# Side-chain replacements in a minibinder against a lipoyl-binding domain

An exposed β-strand poses two chemical problems: a binder must satisfy its backbone hydrogen-bonding groups and also accommodate the mixed apolar and charged side chains around it. The target here is a lipoyl-binding domain-containing protein from Candidatus Hydrogenedentes, and the sequence shown may be one domain of it.

Target sequence: MMTAFVEVLLPDVGGGDKADAAVVSFWPVAVGATLRAGDDLLEIVTDKASFVVPCPQAGVLREKRVEEDDRVRAGDVIAVIEVEI

Starting 83-residue binder: QNYDISIKRLAGGKIEIELRDENMRIRLPLELDPDKTDEVERALDAIERMARGSPNYSEYKRQFEELREEIRRRREEQRRQNQ

Predicted structure:
């Protein structure tokens, strides 16, 4: 049995050439939660809209790399998920 | 699933294999422990199965072979020291 650590990256949310940082709105899940692919992981807000970032991989949430009200950008690591493979 | 692959060699026979796509980076720590050769080989097989679907897998196939050669060398060295 082998454990992997998956760093989840914030996707590009359509900010154009002058894309500003989005702001973390809230975490619908707590550290220790068991997640499935597609589960709501994090909500962010831009000047245009709110977006829900889906969990890309099943596993256990081990770290939140960003906090509510933090400014974030595409490509930032937002979470670490532990996966057994 | 299409992953970009990288393998980093660390001190003490530790390695980190990274599989990455646009949404995530998967970090797979592994230690080349000659006391646990079967476990290491099973881990390498599992990681390589994950990587095999990647369009760039052929570029990294030699590195997986090198890791298997390295665990064999470590086991051979340990066997000599245990005589």
């Amino acid at each position: 049995m082998m454990t992997a650590f998956v760093e989840v990256l914030l996707p590009d949310v359509g900010g154009g050439d002058k894309a500003d940082a989005a702001v973390v709105s809230f975490w619908p899940v707590a550290v220790g939660a068991t997640l499935r692919a597609g589960d709501d992981l994090l909500e962010i807000v831009t000047d245009k809209a709110s977006f829900v970032v889906p969990c890309p991989q099943a596993g256990v949430l081990r770290e939140k790399r960003v906090e509510e009200d933090d400014r974030v950008r595409a490509g930032d690591v937002i979470a670490v998920i532990e996966v057994e493979i | 699933q299409n992953y970009d692959i990288s393998i980093k060699r660390l001190a003490g026979g530790k390695i980190e294999i990274e599989l990455r796509d646009e949404n995530m980076r998967i970090r797979l720590p592994l230690e080349l422990d000659p006391d646990k050769t079967d476990e290491v080989e099973r881990a390498l097989d599992a990681i390589e199965r994950m990587a095999r679907g990647s369009p760039n897998y052929s570029e990294y196939k030699r590195q997986f072979e090198e890791l298997r050669e390295e665990i064999r060398r470590r086991r051979e060295e340990q066997r000599r020291q245990n005589q």

The binder's third strand and the preceding loop pair with the backbone of target Phe5, Glu7 and Leu9. All structures are computed, and every effect on binding is judged from a prediction model's assessment of the interface, not measured. Each candidate is compared with the reference, the best design up to that point.

## N23F/R25F

Binder Asn23, in the loop, forms a backbone hydrogen bond with target Leu9. Arg25, on the third strand, meets target Glu7 through backbone pairing, packing and a salt bridge. With both replaced by phenylalanine, the candidate ranks worse. No reliable binding arrangement emerges, so neither replacement can be singled out.

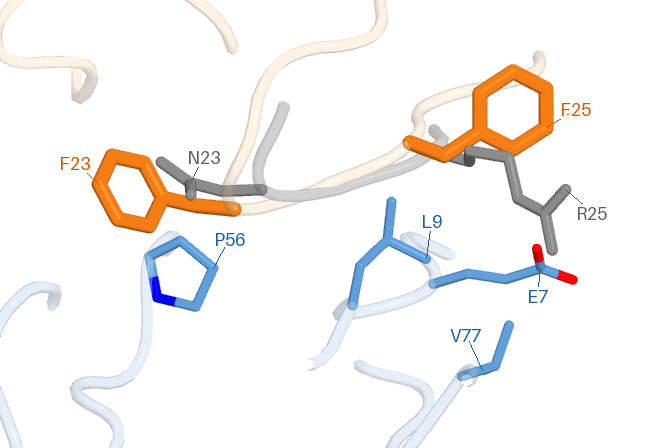
N23F/R25F near target Glu7, Leu9 and Pro56, with old side chains gray, new ones orange and target residues blue. The close-ups each come from a single predicted structure, whose polar contacts are dashed; only those that persist from model to model count as bonds in the text.

## P29T

Binder Pro29, late in the third strand, rests against target Phe5. Threonine leaves predicted affinity about the same. It makes no lasting target contact, and binder Leu28 loses target Ala4 while binder Ala43 gains target Met2, changes that may offset one another.

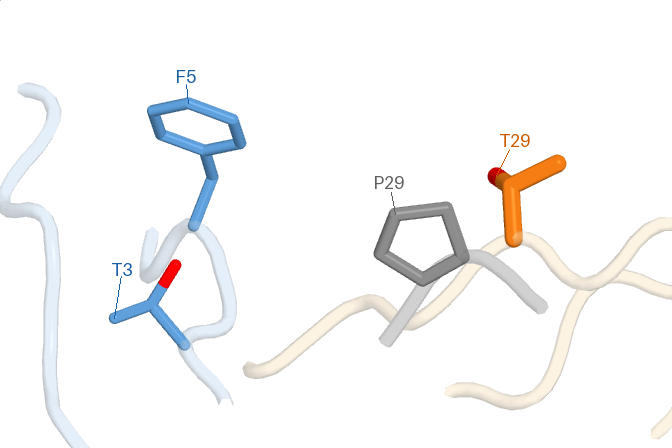
P29T beside target Thr3 and Phe5.

## P29V

Valine takes the place of the same proline next to target Phe5. The ranking is again essentially unchanged. Contacts shift as they do with threonine, suggesting that the proline's contact is dispensable. The starting design remains the reference.

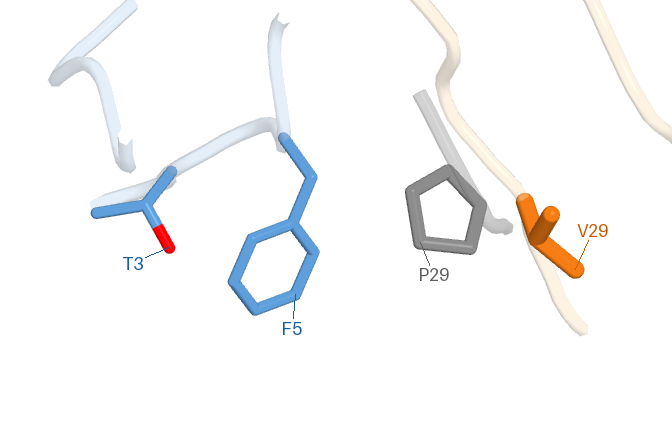
P29V beside target Thr3 and Phe5.

## R25V

Binder Arg25, the salt-bridge partner of target Glu7, becomes valine. Predicted binding is far stronger, and this candidate becomes the reference.

Val25 keeps the backbone bond to Glu7 and lies against target Leu9. Binder Leu28 moves from target Met2 to Ile85, and binder Ala43 picks up Met2. A β-branched side chain favors strand geometry, which together with the apolar contact probably outweighs a salt bridge that must compete with water.

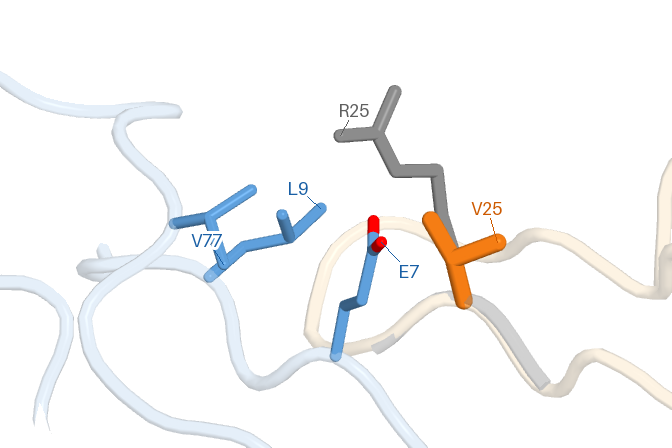
R25V with target Glu7, Leu9 and Val77.

## N23G/M24S/E39Q

Binder Asn23 bonds to target Leu9, Met24 covers target Val6 and Pro56, and Glu39, in the first helix, grazes target Met1 and Met2. The triple replacement ranks far worse.

Gly23 and Gln39 hold no steady contacts, and Ser24 only brushes Leu9. The strand slips in register: binder Val25 now pairs with target Leu9, and binder Arg27 with target Glu7. A more flexible loop and a shorter side chain at position 24 may both permit the slip.

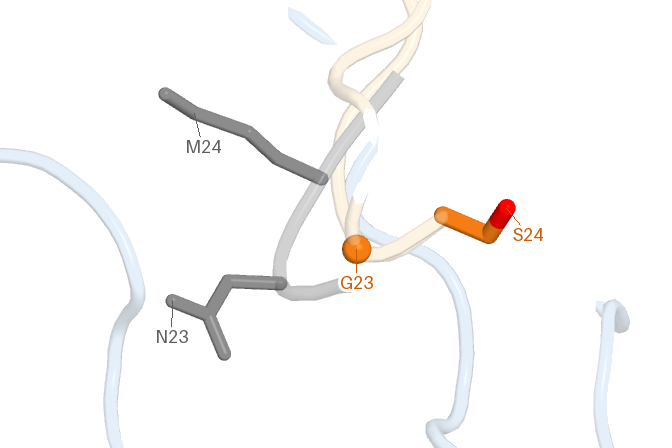
N23G/M24S, with the old binder laid onto the new pose and no target residue near enough to draw.

## N23W

Tryptophan replaces binder Asn23, whose contact is the backbone bond to target Leu9. Predicted affinity decreases sharply.

Trp23 retains that bond and reaches target Pro54 and Pro56, while binder Met50 gains target Ala4, Val83 and Ile85. However, binder Pro29 loses target Phe5, and binder Ala43 loses target Met2. The bulky ring may unsettle the rest of the interface despite the added contacts.

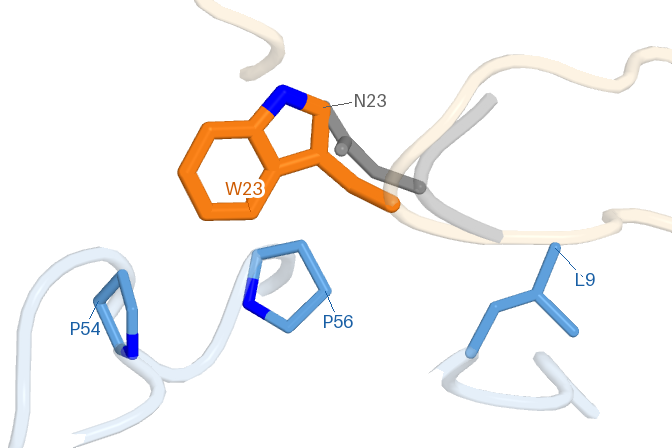
N23W with target Leu9, Pro54 and Pro56.

## L30K/A43T

Binder Leu30, on the third strand, and Ala43, on the first helix, both touch target Met2. With lysine and threonine there, predicted binding is far weaker. The binder cannot be placed with confidence. Added charge and polarity around an apolar methionine are a plausible cause, although the two effects are not separated.

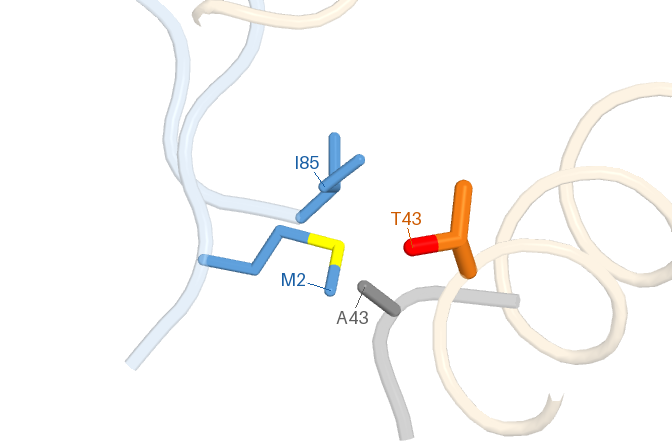
A43T near target Met2 and Ile85.

## V25R/R27L/I47F

Binder Val25 contacts target Leu9, Arg27 pairs with target Phe5 and forms a salt bridge with Glu7, and helical Ile47 has no persistent target contact. Replacing all three gives a candidate that ranks worse.

Arg25 trades Leu9 for a salt bridge to Glu7, Leu27 keeps its backbone bond and leans on Glu7, and Phe47 reaches target Ile85. Binder Leu28 and Pro29 lose target Ile85 and Phe5, respectively. Reversing R25V probably contributes to the decline.

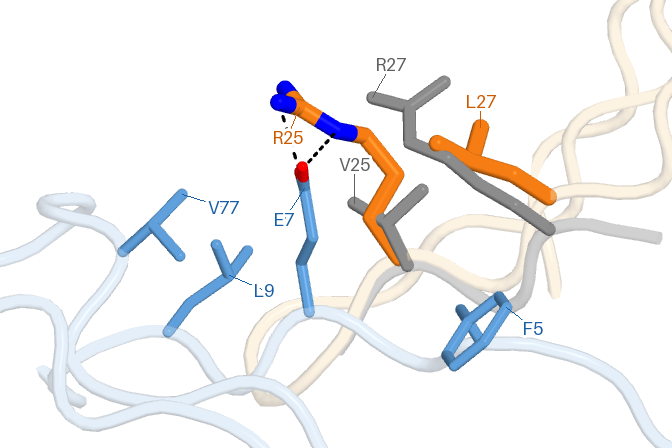
V25R/R27L with target Phe5, Glu7 and Leu9.

## K14R/M24Q

Binder Lys14, on the second strand, has no regular contact with the target, whereas Met24 sits on target Val6 and Pro56. Predicted affinity increases, and both replacements enter the reference.

Gln24 preserves the packing and adds a hydrogen bond to target Gln57, while Arg14 stays unengaged. Glutamine, with a reach like methionine's and a polar tip, is the likelier contributor, but it is not tested alone.

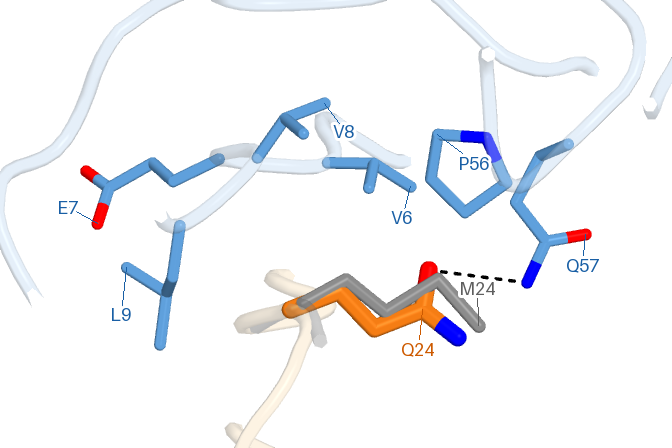
M24Q among target Val6, Pro56 and Gln57.

## R27F/T37A/Q63E

Binder Arg27 pairs with the backbone of target Phe5 and engages target Glu7 by packing and charge. Thr37 and Gln63, in the binder's first and second helices, lack stable target contacts. This candidate ranks better and becomes the reference.

Phe27 keeps only the backbone bond, and Ala37 and Glu63 add no contacts, so the contacts do not explain the gain. Phenylalanine's preference for strands may help, but the three replacements share the credit.

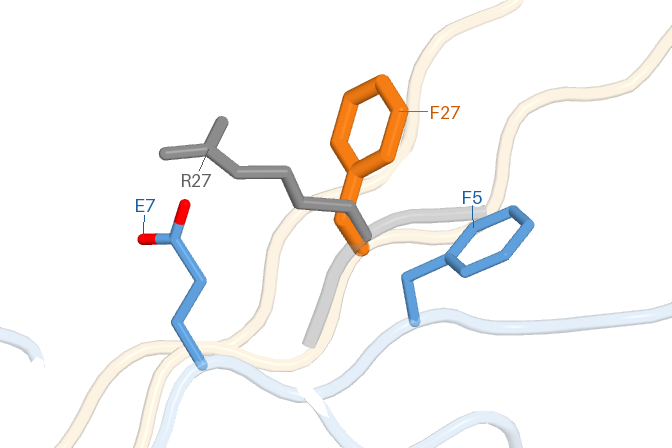
R27F beside target Phe5 and Glu7.

## V25I

Binder Val25, which touches target Leu9 and pairs with Glu7, grows by one carbon. Predicted binding is about as strong as before, and valine stays. Ile25 makes the same contacts, consistent with either apolar β-branched residue suiting this position.

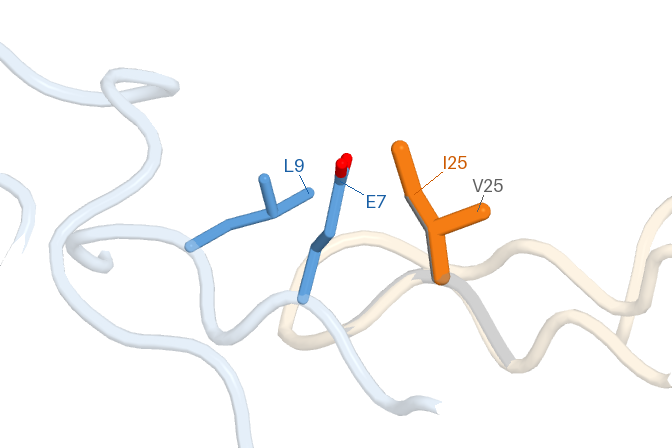
V25I beside target Glu7 and Leu9.

## A11S

Binder Ala11 lies on the first strand, away from the target. Serine makes no appreciable difference to the ranking and is not retained. It also forms no lasting contact, which probably explains the result.

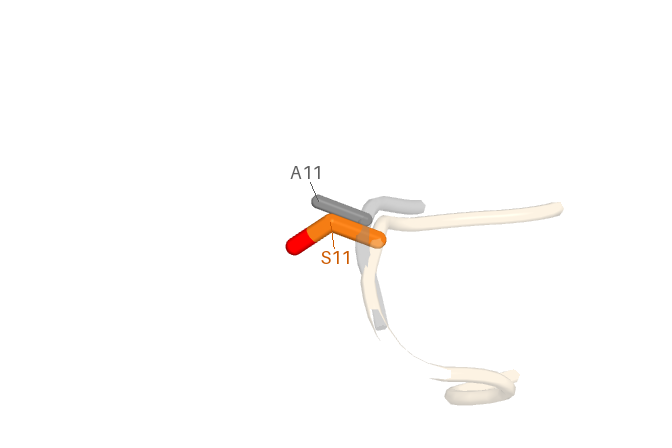
A11S, with no target residue near enough to draw.

## N23T

Threonine replaces binder Asn23 opposite its backbone partner, target Leu9. Predicted affinity holds roughly level, and the reference stands. The hydrogen bond persists, presumably because it needs only the main chain.

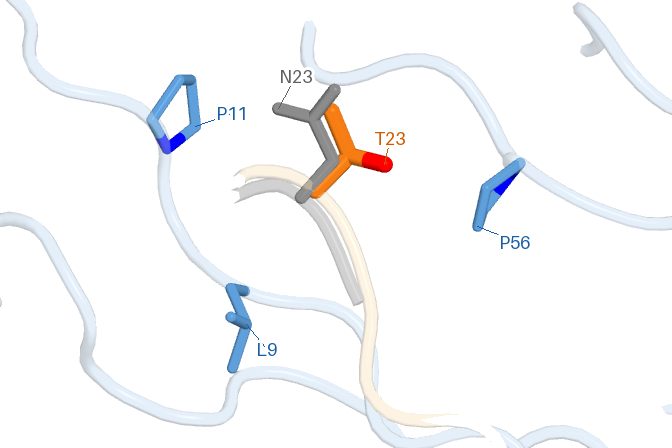
N23T near target Leu9, Pro11 and Pro56.

## F27L

Binder Phe27, paired with the backbone of target Phe5, becomes leucine. Predicted binding is weaker. Leu27 keeps the bond and even adds contact with target Glu7, so no lost contact accounts for the decline. This single replacement does show that the predictions prefer phenylalanine to leucine here.

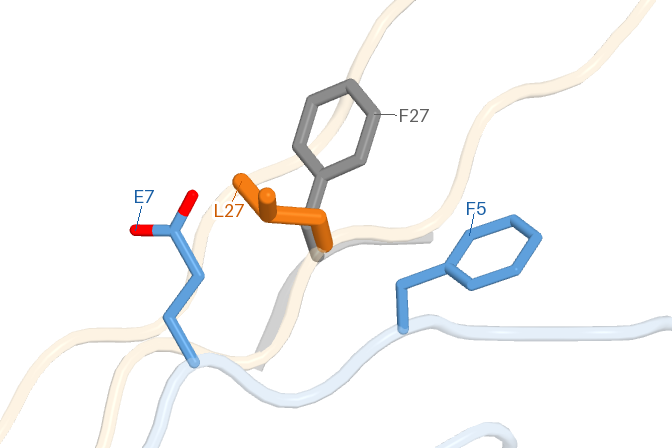
F27L beside target Phe5 and Glu7.

## R20M/Q24R/L28A

Binder Arg20, on the second strand, skims target Leu9. Gln24 engages target Val6, Pro56 and Gln57, and Leu28 fits against target Ala4 and Ile85. Replacing the three causes a large decrease in predicted affinity.

Met20 remains peripheral, Arg24 turns to target Glu7 for a backbone bond and salt bridge, and Ala28 only grazes target Met2, Thr3 and Ala4. Hydrogen bonds from binder Asn23 to target Leu9 and from binder Glu39 to target Met1 disappear. The new salt bridge apparently cannot compensate for these losses.

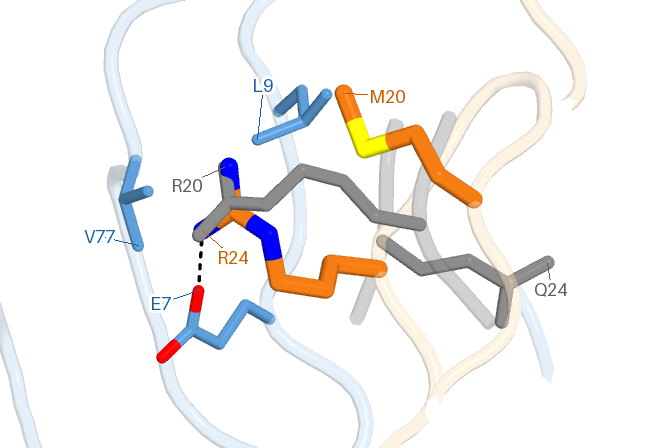
R20M/Q24R near target Glu7, Leu9 and Val77, with the old binder laid onto the new pose.

## N23V

Valine replaces binder Asn23, the loop's link to target Leu9. The candidate ranks about level with the reference, which is kept. Val23 maintains the backbone bond, suggesting that a modest side chain here need not be polar.

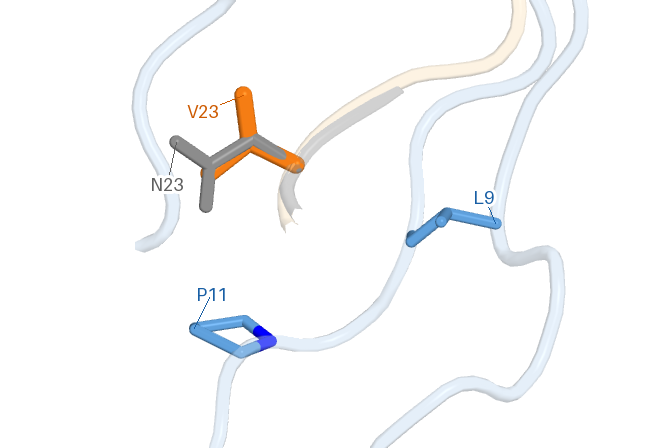
N23V near target Leu9 and Pro11.

## R20Y/F27W/L28K

Binder Arg20 lightly touches target Leu9, Phe27 pairs with target Phe5, and Leu28 contacts target Ala4 and Ile85. The combined replacement ranks far worse. No dependable complex is predicted. Placing lysine's charge against an apolar patch is a likely cost, although either new ring may also interfere.

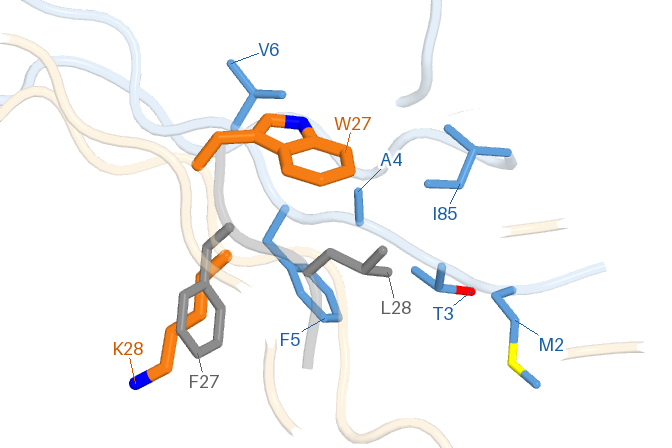
F27W/L28K near target Ala4, Phe5 and Ile85, with the candidate laid onto the earlier design's pose.

## V25L/I26T/A46V

Binder Val25, Ile26 and first-helix Ala46 rest against target Leu9, Val6 and Ile85, respectively. With all three replaced, predicted binding is much weaker.

Leu25 still pairs with target Glu7 but loses Leu9. Thr26 and Val46 keep their partners, while binder Glu39 loses its hydrogen bond to target Met1. Lost β-branching at position 25, polarity at 26 and crowding at 46 are all possible causes.

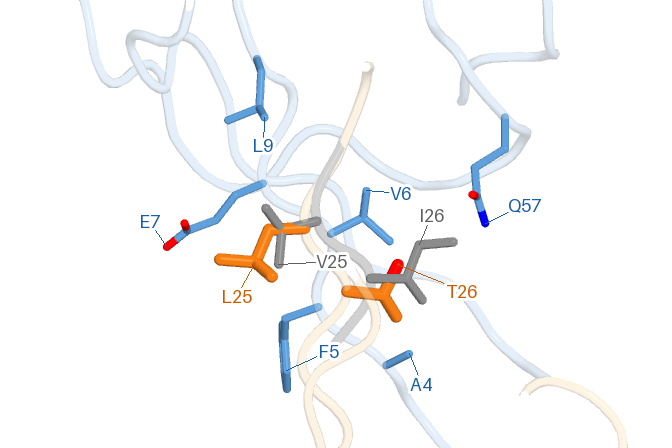
V25L/I26T with target Val6, Glu7 and Leu9.

## K14R/M24Q/R25V/R27F/T37A/Q63E

The best design overall carries these six replacements. It ranks far better than the starting binder, and its interface is predicted with confidence.

Final sequence: QNYDISIKRLAGGRIEIELRDENQVIFLPLELDPDKADEVERALDAIERMARGSPNYSEYKREFEELREEIRRRREEQRRQNQ

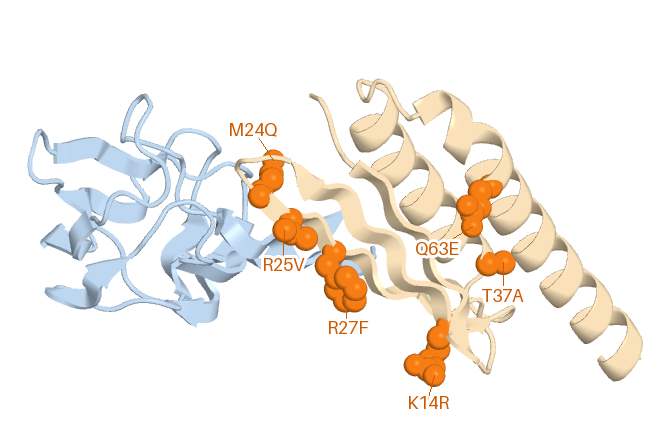
The final complex, with the target pale blue, the binder pale orange and side chains that differ from the start as orange spheres.

## What the target wants from a binder

The predictions favor backbone pairing of binder positions 23, 25 and 27 with target Leu9, Glu7 and Phe5. The clearest side-chain preference is for valine or isoleucine at 25, against target Leu9. Position 23 accepts asparagine, threonine or valine, and position 27 favors phenylalanine over leucine. Glutamine appears to suit 24, covering target Val6 and Pro56 while bonding to Gln57.

Apolar contacts complete the favored interface: binder Ile26 meets target Val6, Leu28 meets target Ala4 and Ile85, Ala46 meets target Ile85, and Leu30 and Ala43 meet target Met2. Evidence for keeping these comes from combined replacements. Position 29 is more tolerant.

The predictions disfavor tryptophan at 23, as well as combinations that shorten the side chain at 24 or 28 or put lysine at 28 or 30. They do not require a salt bridge to target Glu7, and instead favor a strand held in register by well-fitted side chains.